Notebook: antibody edits against a Coriobacteriales NlpC/P60 domain

The target is an NlpC/P60 domain-containing protein from Coriobacteriales; the sequence shown may be one domain of it.

Target sequence: MADSPRAEDAPDPETERLRRLEVLLARRGLPMRRLATGRGHVPEELASASRDQRSLVVHAKGFPWPGPNGCAAWVEGVFQWFGLGLERGDARALYERHCTLTDPGDLRVGMIVAVPRCPASPQAARHGHVGIYVGDGMVMDSADHGVRTVPLALWYGAYGAWEQPRWGWMRGVALA

Starting antibody, VH and VL: VH: EVQLVESGGGLVQPGGSLRLSCAASGFTVSDSFIHWVRQAPGKGLEWVGWILDYLGMKDYADSVKGRFTISADTSKNTAYLQMNSLRAEDTAVYYCARGDSGLGYWGQGTLVTVSS VL: DIQMTQSPSSLSASVGDRVTITCRASQDIDYLLAWYQQKPGKAPKLLIYSADNLQSGVPSRFSGSGSGTDFTLTISSLQPEDFATYYCQQSAIAPLTFGQGTKVEIK

Modelled complex:
Amino acid sequence: MADSPRAEDAPDPETERLRRLEVLLARRGLPMRRLATGRGHVPEELASASRDQRSLVVHAKGFPWPGPNGCAAWVEGVFQWFGLGLERGDARALYERHCTLTDPGDLRVGMIVAVPRCPASPQAARHGHVGIYVGDGMVMDSADHGVRTVPLALWYGAYGAWEQPRWGWMRGVALA
Amino acid sequence: EVQLVESGGGLVQPGGSLRLSCAASGFTVSDSFIHWVRQAPGKGLEWVGWILDYLGMKDYADSVKGRFTISADTSKNTAYLQMNSLRAEDTAVYYCARGDSGLGYWGQGTLVTVSS
Amino acid sequence: DIQMTQSPSSLSASVGDRVTITCRASQDIDYLLAWYQQKPGKAPKLLIYSADNLQSGVPSRFSGSGSGTDFTLTISSLQPEDFATYYCQQSAIAPLTFGQGTKVEIK
Repeated sequence: MADSPRAEDAPDPETERLRRLEVLLARRGLPMRRLATGRGHVPEELASASRDQRSLVVHAKGFPWPGPNGCAAWVEGVFQWFGLGLERGDARALYERHCTLTDPGDLRVGMIVAVPRCPASPQAARHGHVGIYVGDGMVMDSADHGVRTVPLALWYGAYGAWEQPRWGWMRGVALA
Repeated sequence: EVQLVESGGGLVQPGGSLRLSCAASGFTVSDSFIHWVRQAPGKGLEWVGWILDYLGMKDYADSVKGRFTISADTSKNTAYLQMNSLRAEDTAVYYCARGDSGLGYWGQGTLVTVSS
Repeated sequence: DIQMTQSPSSLSASVGDRVTITCRASQDIDYLLAWYQQKPGKAPKLLIYSADNLQSGVPSRFSGSGSGTDFTLTISSLQPEDFATYYCQQSAIAPLTFGQGTKVEIK
């Protein structure tokens, strides 16, 4: 990555990432959906996921908001509640330890999605940002006003301006 | 071997305060979900709250919120339940427990009696 | 809050009987449900977690099933040491709530 083409000669990284996400959704034949109100709606990708993948998403939906600037703490708490064990660090640390994938075709329900730094805030510039992919093009994360579910394309645009987002299995443990 | 031992129960008047301890061995308290669960005499189990100390996170049942505080002391590997403004309905055996998807490890319990 | 309703509240059975206890959640909890056994004067003991996973050291005559809102604990062949009260508990969202309990008495 350090030896990649010079930045001034390359396409805008955010535009390329958004294009890859559009391709992912099209290739899978999965519509981009917002979750229905409440727990009565289950997205098609999530509905067909493994028991462990679905369980992780249920834990994410039930785990409390840790307050502002808690994106990594929320993710760490969700996975520990799920039973995957203790993980420490900020979003940059989680990115560096667990996130090696960049291809949208490799993204799976229950993977974390992270950047090691981004321009969204002074804290995110230093510590990065991280969320959990919950299927059907949606990411859950902890933001300044609560835990939210947002389209991956919007997440990518919000946090991917400086560094290419990566994804991977927390602690290297595949759920599928 | 994982063990949890509660202490600090006793008789206290309504409006009083009491601090319970949950001494742990075989694991690190600050790294685990530590729960408090109580059982009134002849009644069922009621969850009181939990702490996940290394992330600075806690949660409480509505019946105790504002009156009870869960904390942990890493140096003593011990969790605490500080109970203030006690009421007769707080009379129960108090258990501490460790777990996530299920509470797999429990202490023996300590009795708190709130009576005038 | 999620209410957990157990049925029956109590039962009597003979050694060797198949015993079934049910638990209903007031809303969908997927499979985030645990079962506990409690004997008089003792702390609860975890039997089943995540609806159907047997806890280590628990006899195989215990099994759990269900998802969503309806769950079942089954004891395939009741033993004298199974005299106890059984509780279900959801772990989907705080406050974590228990059923009211089912007392199993052996004839």

Every structure and every change in binding below comes from a computer model that judges predicted interfaces; nothing here is measured. Residues are numbered sequentially along each chain shown.

1. The first edit is VH Asp31 to Asn, in CDR-H1. In the starting design, which is the first parent, Asp31 hydrogen-bonds to target Gln80 through its own backbone, rests against target Leu86 and forms a salt bridge with target Arg88. Under Asp31 to Asn, binding to the target is predicted to be better, so Asn31 is carried forward. The backbone bond and the Leu86 contact stay, and a hydrogen bond to Arg88 replaces the salt bridge. VH Tyr54 also gains packing against Gln80. The contacts alone do not settle why this helps; a neutral amide may simply cost less to bury than a charged acid.

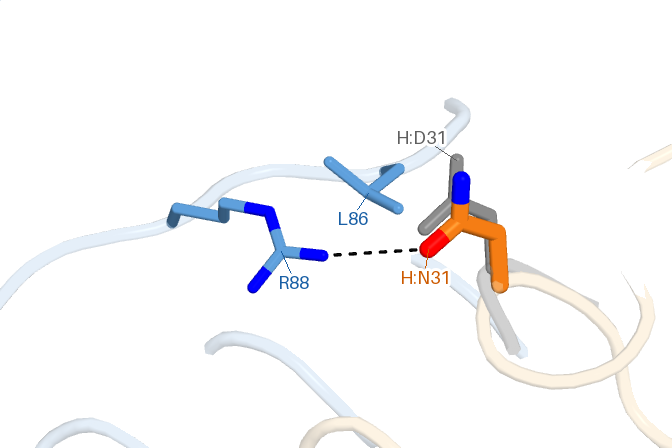
VH Asp31 to Asn beside target Leu86 and Arg88, with the old side chain in gray, the new one in orange and the target's residues in blue. Each close-up shows one of several predicted models, with close polar atoms joined by dashes; only those that persist from model to model count as bonds in the text.

2. The next edit is at the same CDR-H1 position, VH Asn31 to Pro. In the parent, Asn31 has its backbone hydrogen bond to target Gln80, its packing on Leu86 and its side-chain hydrogen bond to Arg88. Against the parent, the Asn31 to Pro variant is predicted to lose heavily on affinity, and Asn31 stays. Pro31 keeps the Gln80 and Leu86 contacts but not the bond to Arg88, and VH Tyr54 no longer bonds to or packs on Gln80. A likely reason is that proline's side chain has no polar group to offer the arginine.

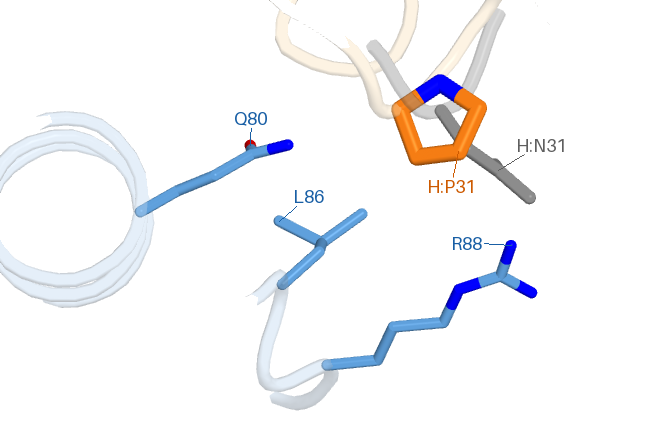
VH Asn31 to Pro, with target Gln80, Leu86 and Arg88.

3. This step makes the edit VH Phe33 to Tyr, also in CDR-H1. Phe33 packs against target Phe63, Gln80 and Trp81. For the Phe33 to Tyr variant, predicted binding to the target deteriorates sharply, and the parent is unchanged. Tyr33 keeps all three packing contacts and adds a side-chain hydrogen bond to the backbone of target Gly77, while VH Tyr54 loses its hydrogen bond to and packing on Gln80. The added hydroxyl is probably a poor fit for a largely greasy spot, and its one new bond does not make up for that.

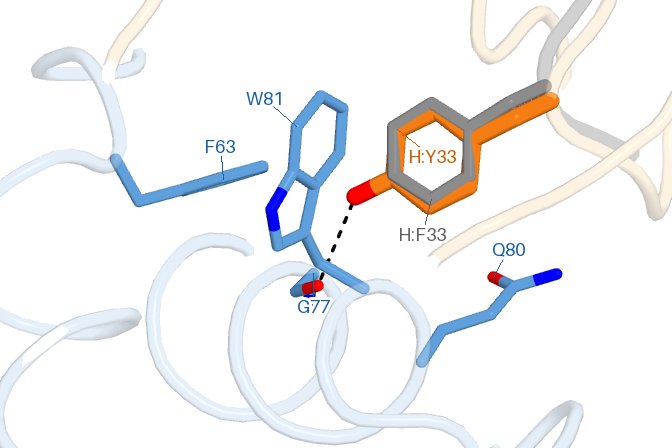
VH Phe33 to Tyr, with target Phe63, Gly77, Gln80 and Trp81.

4. The edit is VL Ile93 to Val, in CDR-L3. Ile93 packs on target Gly62. The Ile93 to Val variant should bind the target about as well as the parent, by prediction, and Ile93 is kept. Val93 makes the same contact with Gly62. The two side chains are both branched and greasy and differ by a single carbon, which likely explains the tie.

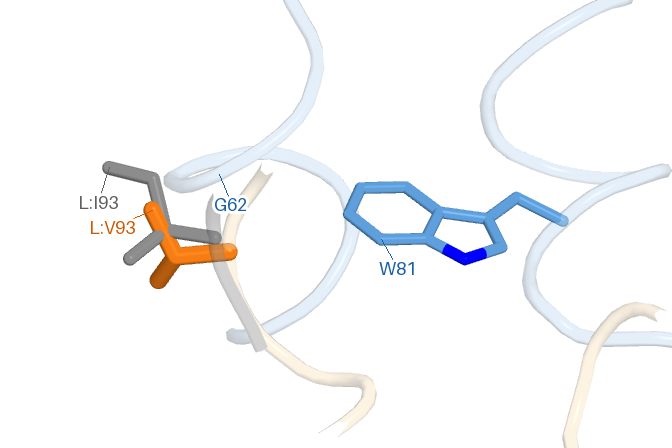
VL Ile93 to Val, with target Gly62 and Trp81.

5. The edit is VH Leu52 to Phe, in CDR-H2. Leu52 packs on target Gln80. In terms of binding the target, Leu52 to Phe presumably makes the binder far inferior to the parent, which stands. The model cannot place the Phe52 side chain with any certainty, so no new contact can be read from it. The bulkier, rigid ring may not find room where leucine sits.

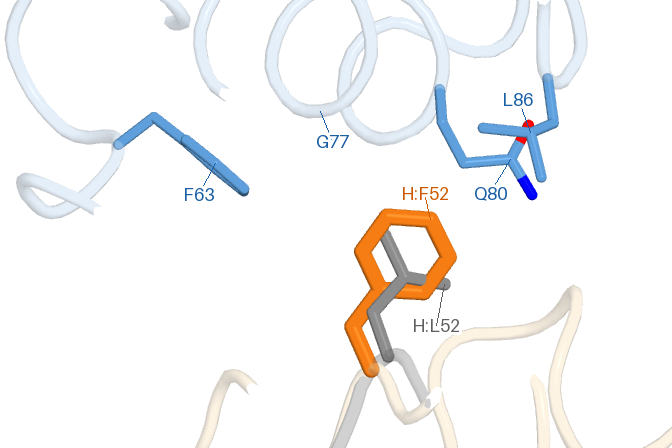
VH Leu52 to Phe, with target Phe63, Gly77, Gln80 and Leu86.

6. The edit is VH Tyr54 to Pro, in CDR-H2. Tyr54 hydrogen-bonds to target Gln80, packs on Gln80, Leu86 and Arg88, and reaches the backbone of target Glu87 with a side-chain hydrogen bond. Assuming the binder acquires Tyr54 to Pro, the complex with the target is predicted to be much less stable, and Tyr54 stays. Pro54 touches only Leu86, and VH Asn31 loses its own packing there. Elsewhere VH Trp50 gains packing on Trp81, VH Leu55 gains packing on Leu86, and VL Asp30 gains a salt bridge with target Arg54. These gains apparently do not replace what a large, polar-tipped ring supplies.

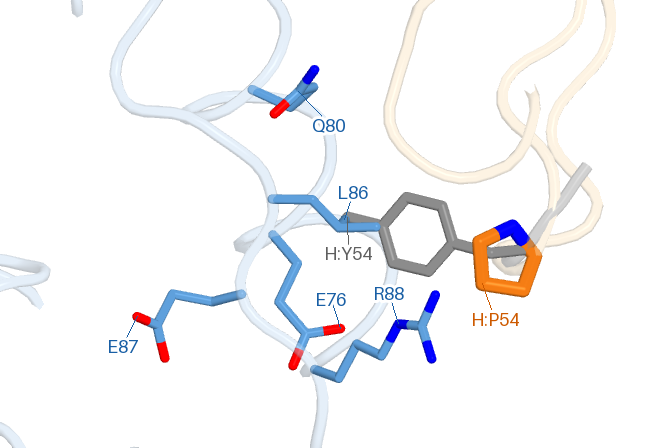
VH Tyr54 to Pro, with target Glu76, Gln80, Leu86, Glu87 and Arg88.

7. The edit is VH Met57 to Leu, in CDR-H2. Met57 packs on target Phe63, Pro64 and Pro66. Under Met57 to Leu, binding to the target is predicted to be far worse, and Met57 remains. Leu57 still meets Phe63 and Pro66 but no longer Pro64, while VH Trp50 gains packing on target Trp81. Leucine is just as greasy but shorter, so reach is the probable difference.

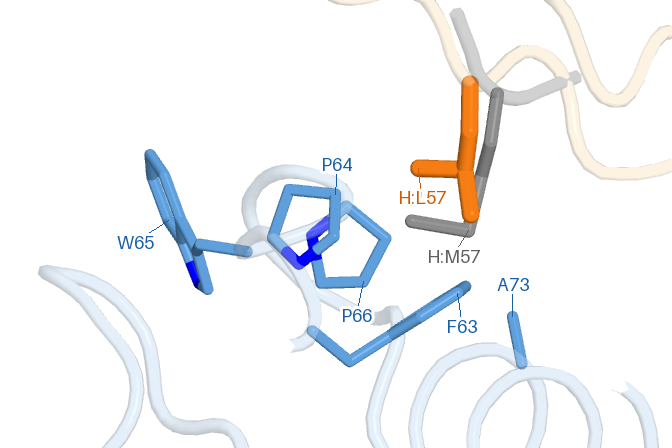
VH Met57 to Leu, with target Phe63, Pro64, Trp65, Pro66 and Ala73.

8. The edit is VL Tyr31 to Gln, in CDR-L1. Tyr31 packs on target Arg51. Against the parent, the Tyr31 to Gln variant roughly ties on predicted affinity, and Tyr31 is kept. Gln31 also packs on Arg51 and adds a hydrogen bond to it. Nearby, VL Asp30 gains a salt bridge with target Arg54 and VL Leu32 gains packing on target Ser55. The new polar contacts may be offset by the loss of the aromatic ring.

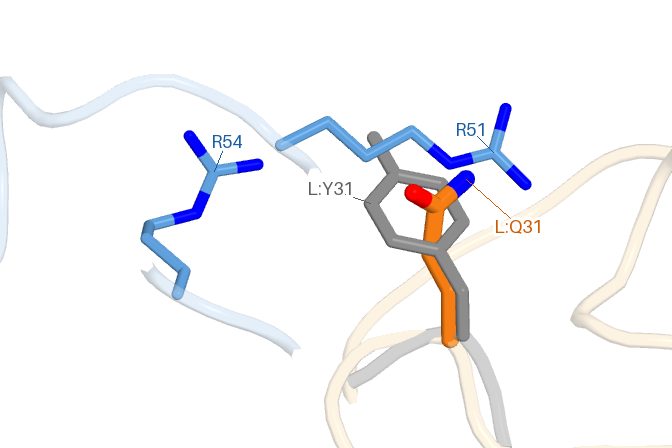
VL Tyr31 to Gln, with target Arg51 and Arg54.

9. The edit is VL Asp52 to Pro, in CDR-L2. Asp52 forms a salt bridge with target Arg51. For the Asp52 to Pro variant, predicted binding to the target deteriorates by a wide margin, and Asp52 stays. Pro52 has only a faint contact with Arg51. Proline carries no charge to pair with the arginine, which is the likely cost.

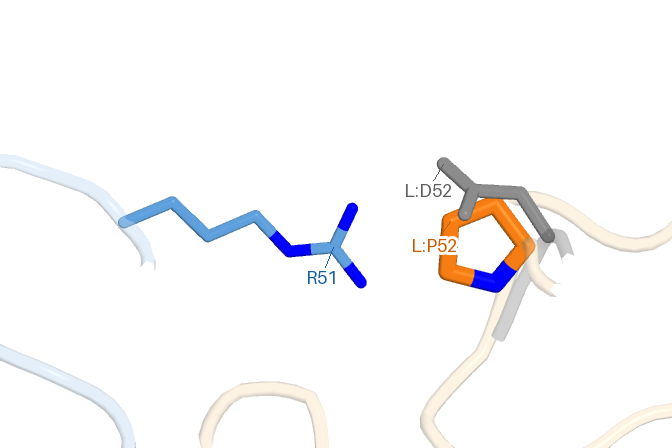
VL Asp52 to Pro, with target Arg51.

10. This step joins two edits, VH Leu52 to Met in CDR-H2 and VL Tyr31 to Leu in CDR-L1. In the parent, Leu52 packs on target Gln80 and Tyr31 on target Arg51. The variant with both should bind the target less tightly than the parent, by prediction, and neither edit is kept. Met52 packs on target Leu86 instead of Gln80, while Leu31 still packs on Arg51. VH Tyr54 loses its contacts with Gln80 and its bond to the Glu87 backbone, gaining one to the backbone of target Gly89. The longer, more flexible methionine may disturb its neighbor Tyr54, but the pair does not show which edit costs more.

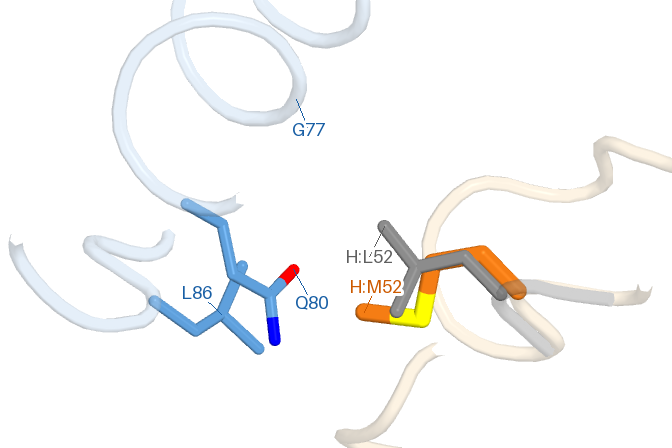
VH Leu52 to Met, with target Gly77, Gln80 and Leu86.

11. The edit is VH Tyr54 to Phe, in CDR-H2. Tyr54 still has its hydrogen bonds to target Gln80 and the Glu87 backbone, and its packing on Gln80, Leu86 and Arg88. In terms of binding the target, Tyr54 to Phe presumably makes the binder inferior to the parent, so Tyr54 stays. Phe54 packs on Leu86 and Arg88 but makes neither hydrogen bond. Since phenylalanine is tyrosine without its hydroxyl, that group probably earns its place here.

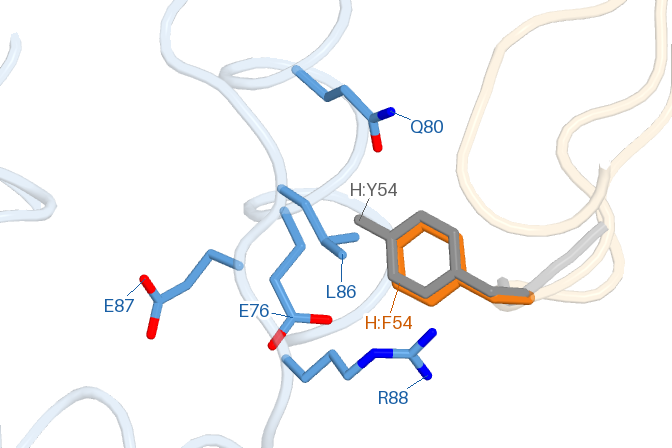
VH Tyr54 to Phe, with target Glu76, Gln80, Leu86, Glu87 and Arg88.

12. Two edits come together: VH Asp100 to Asn in CDR-H3 and VL Leu32 to Val in CDR-L1. Asp100 packs on target Trp81; Leu32 packs on target Val58 and His59. Assuming the binder acquires both, the complex with the target is predicted to be more stable, and both join Asn31 in the new parent. Asn100 keeps Trp81 and adds a side-chain hydrogen bond to the backbone of Gln80. Val32 keeps only His59. VH Tyr54 loses its packing on Gln80, though not its hydrogen bond, and VL Ile93 loses Gly62. The new Asn100 bond is a plausible source of the gain, but the edits are not tested apart.

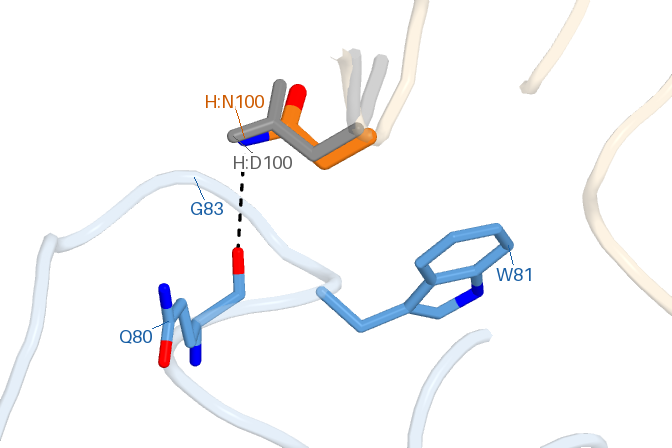
VH Asp100 to Asn, with target Gln80, Trp81 and Gly83.

13. The edit is VH Ser32 to Tyr, in CDR-H1. Ser32 sits at the edge of contact with target Gln80. Under Ser32 to Tyr, binding to the target is predicted to be essentially unaffected, and Ser32 is kept. Tyr32 is just as marginal against Gln80. Elsewhere VH Leu55 gains packing on target Leu86, while VH Leu52 loses Gln80 and VH Tyr54 loses both its hydrogen bonds. The contacts do not explain why those losses leave the prediction level.

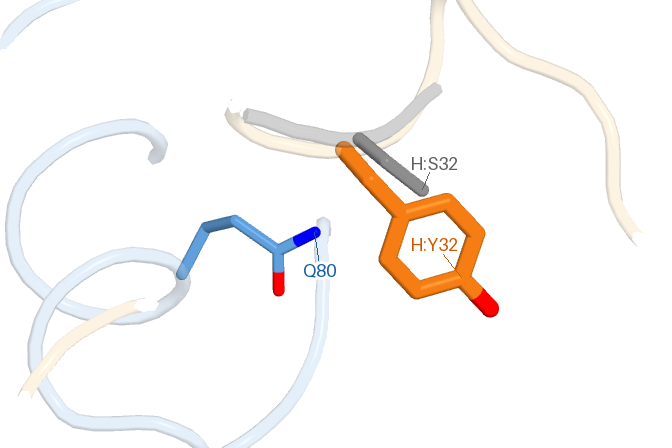
VH Ser32 to Tyr, with target Gln80.

14. This step pairs VH Tyr54 to Asn in CDR-H2 with VL Tyr31 to Ser in CDR-L1. Tyr54 hydrogen-bonds to target Gln80 and the Glu87 backbone and packs on Leu86 and Arg88; Tyr31 packs on target Arg51. Against the parent, the double variant is predicted to lose on affinity, and both tyrosines stay. Asn54 packs only on Arg88, while Ser31 trades packing for a hydrogen bond to Arg51. Both new side chains are smaller and lack a ring, which may leave less surface covered, though the shares cannot be divided.

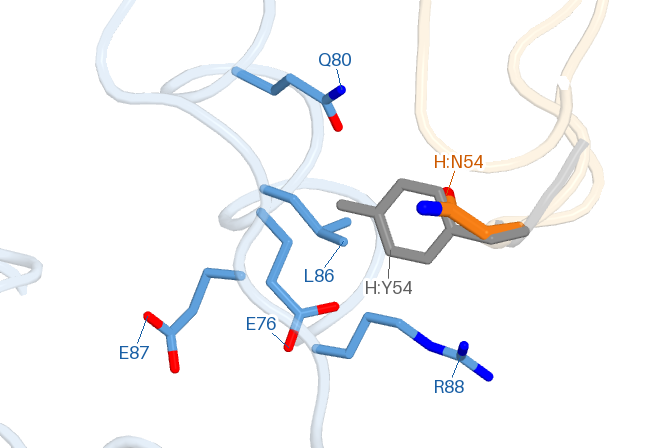
VH Tyr54 to Asn, with target Glu76, Gln80, Leu86, Glu87 and Arg88.

15. VH Tyr54 to Asn appears again, now with VL Ser50 to Arg in CDR-L2. Tyr54 has the same contacts as in the step before, and Ser50 hydrogen-bonds to target Arg51 through its own backbone. For this double variant, predicted binding to the target deteriorates, and the parent holds. Asn54 makes only glancing contact with Gln80, Leu86 and Arg88; Arg50 keeps the backbone bond to Arg51. VH Asn31 loses its bond to Arg88, and VH Leu55 loses packing on target Ala73. Asparagine's small size again probably matters, but Arg50 could contribute too.

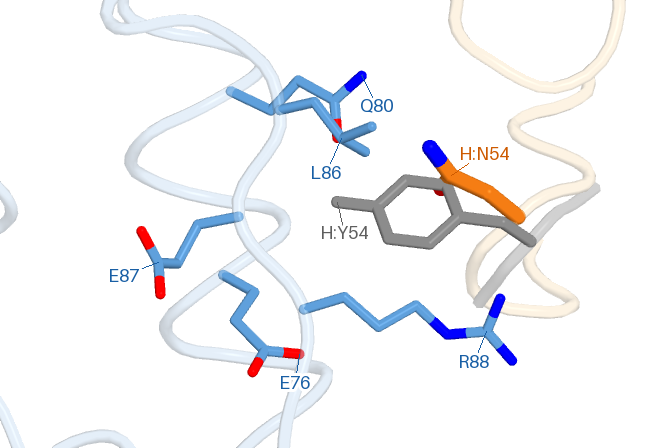
VH Tyr54 to Asn, in the variant that also carries VL Ser50 to Arg, with target Glu76, Gln80, Leu86, Glu87 and Arg88.

16. The edit is VL Pro95 to Arg, in CDR-L3. Pro95 has no steady contact with the target. The Pro95 to Arg variant should bind the target more tightly than the parent, by prediction, and Arg95 is carried forward. Arg95 makes no steady contact either. Its neighbor VL Ala94, however, gains a backbone-to-backbone hydrogen bond with target Gly62 and packing on Phe63 and Trp81. Removing a rigid proline may let the loop settle closer, so the effect looks indirect.

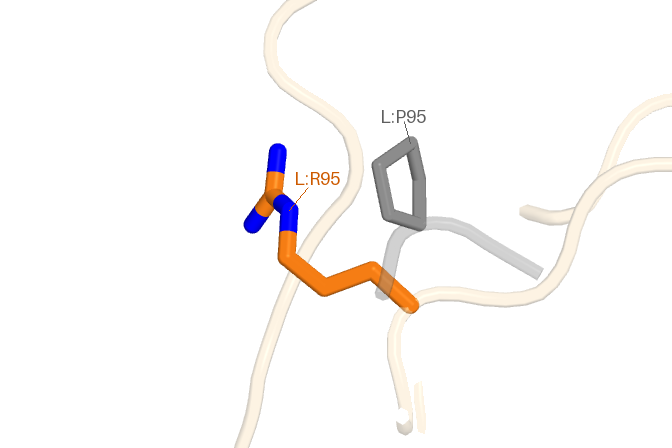
VL Pro95 to Arg, with no target residue close enough to be drawn.

17. Two edits are made together: VH His35 to Ile in CDR-H1 and VH Asn100 to Tyr in CDR-H3. His35 packs on target Trp81; Asn100 packs there too and hydrogen-bonds to the backbone of Gln80 with its side chain. In terms of binding the target, the pair presumably makes the binder inferior to the parent, and neither edit is kept. Ile35 has no steady target contact. Tyr100 packs on Trp81 and Gly83 without the bond to Gln80. VL Val32 gains target Val58, while VL Ala94 loses Phe63. The lost polar contact may matter, but the two edits are not separated.

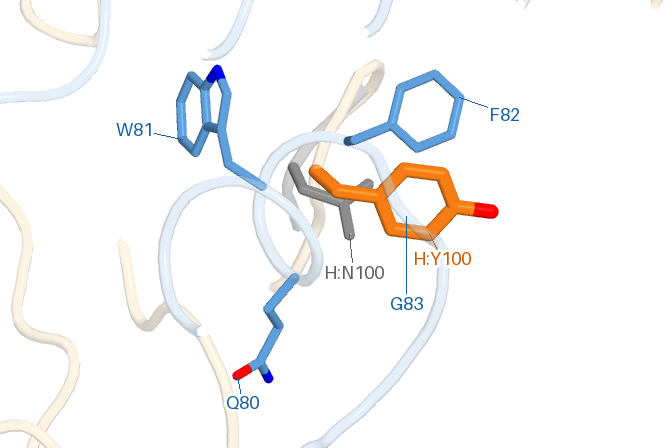
VH Asn100 to Tyr, with target Gln80, Trp81, Phe82 and Gly83.

The overall best is the parent from step 16, carrying VH Asn31 and Asn100 with VL Val32 and Arg95. It is predicted to bind far better than the starting design.

Best design, VH and VL: VH: EVQLVESGGGLVQPGGSLRLSCAASGFTVSNSFIHWVRQAPGKGLEWVGWILDYLGMKDYADSVKGRFTISADTSKNTAYLQMNSLRAEDTAVYYCARGNSGLGYWGQGTLVTVSS VL: DIQMTQSPSSLSASVGDRVTITCRASQDIDYVLAWYQQKPGKAPKLLIYSADNLQSGVPSRFSGSGSGTDFTLTISSLQPEDFATYYCQQSAIARLTFGQGTKVEIK

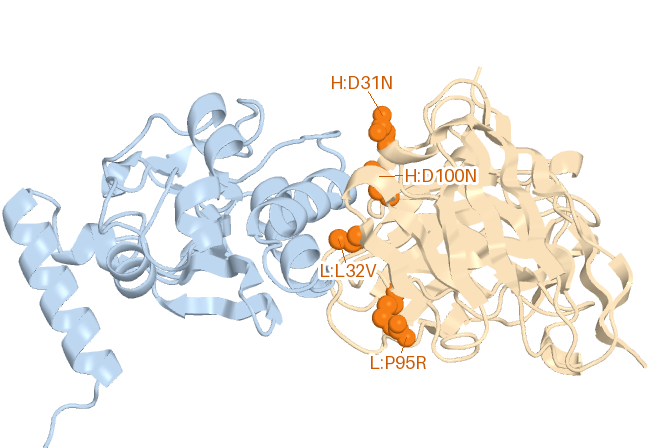
The whole final complex, with the target in pale blue, the binder in pale orange and the side chains that differ from the start as orange spheres.

What the predictions favor is a greasy center with well-placed polar groups around it. At the center, target Phe63, Pro64, Pro66 and Trp81 meet VH Phe33, Trp50 and Met57. Position 33 favors a plain aromatic ring without a hydroxyl, and position 57 favors methionine's reach over leucine's. VH 52 favors leucine: phenylalanine does far worse, and methionine fails in a pair.

Toward target Gln80, Leu86, Glu87 and Arg88, VH 54 favors tyrosine, ring and hydroxyl together. Phenylalanine and proline both fall short alone, and asparagine does so in two pairs. VH 31 favors a neutral polar side chain, with asparagine ahead of aspartate and far ahead of proline. VH 100 also seems to suit asparagine, though each edit there came with another.

On the VL side, target Arg51 favors an acid at position 52. Position 31 tolerates glutamine in place of tyrosine, while leucine and serine appear only in weaker pairs. Valine at 93 is predicted to do as well as isoleucine. Position 95 shows that a residue without steady contact can still matter, perhaps through its neighbor Ala94.

The things to avoid are proline at VH 31, VH 54 or VL 52, a bulky ring at VH 52, and the assumption that one more hydrogen bond must improve predicted binding: tyrosine at VH 33 gains one and still does far worse in the model.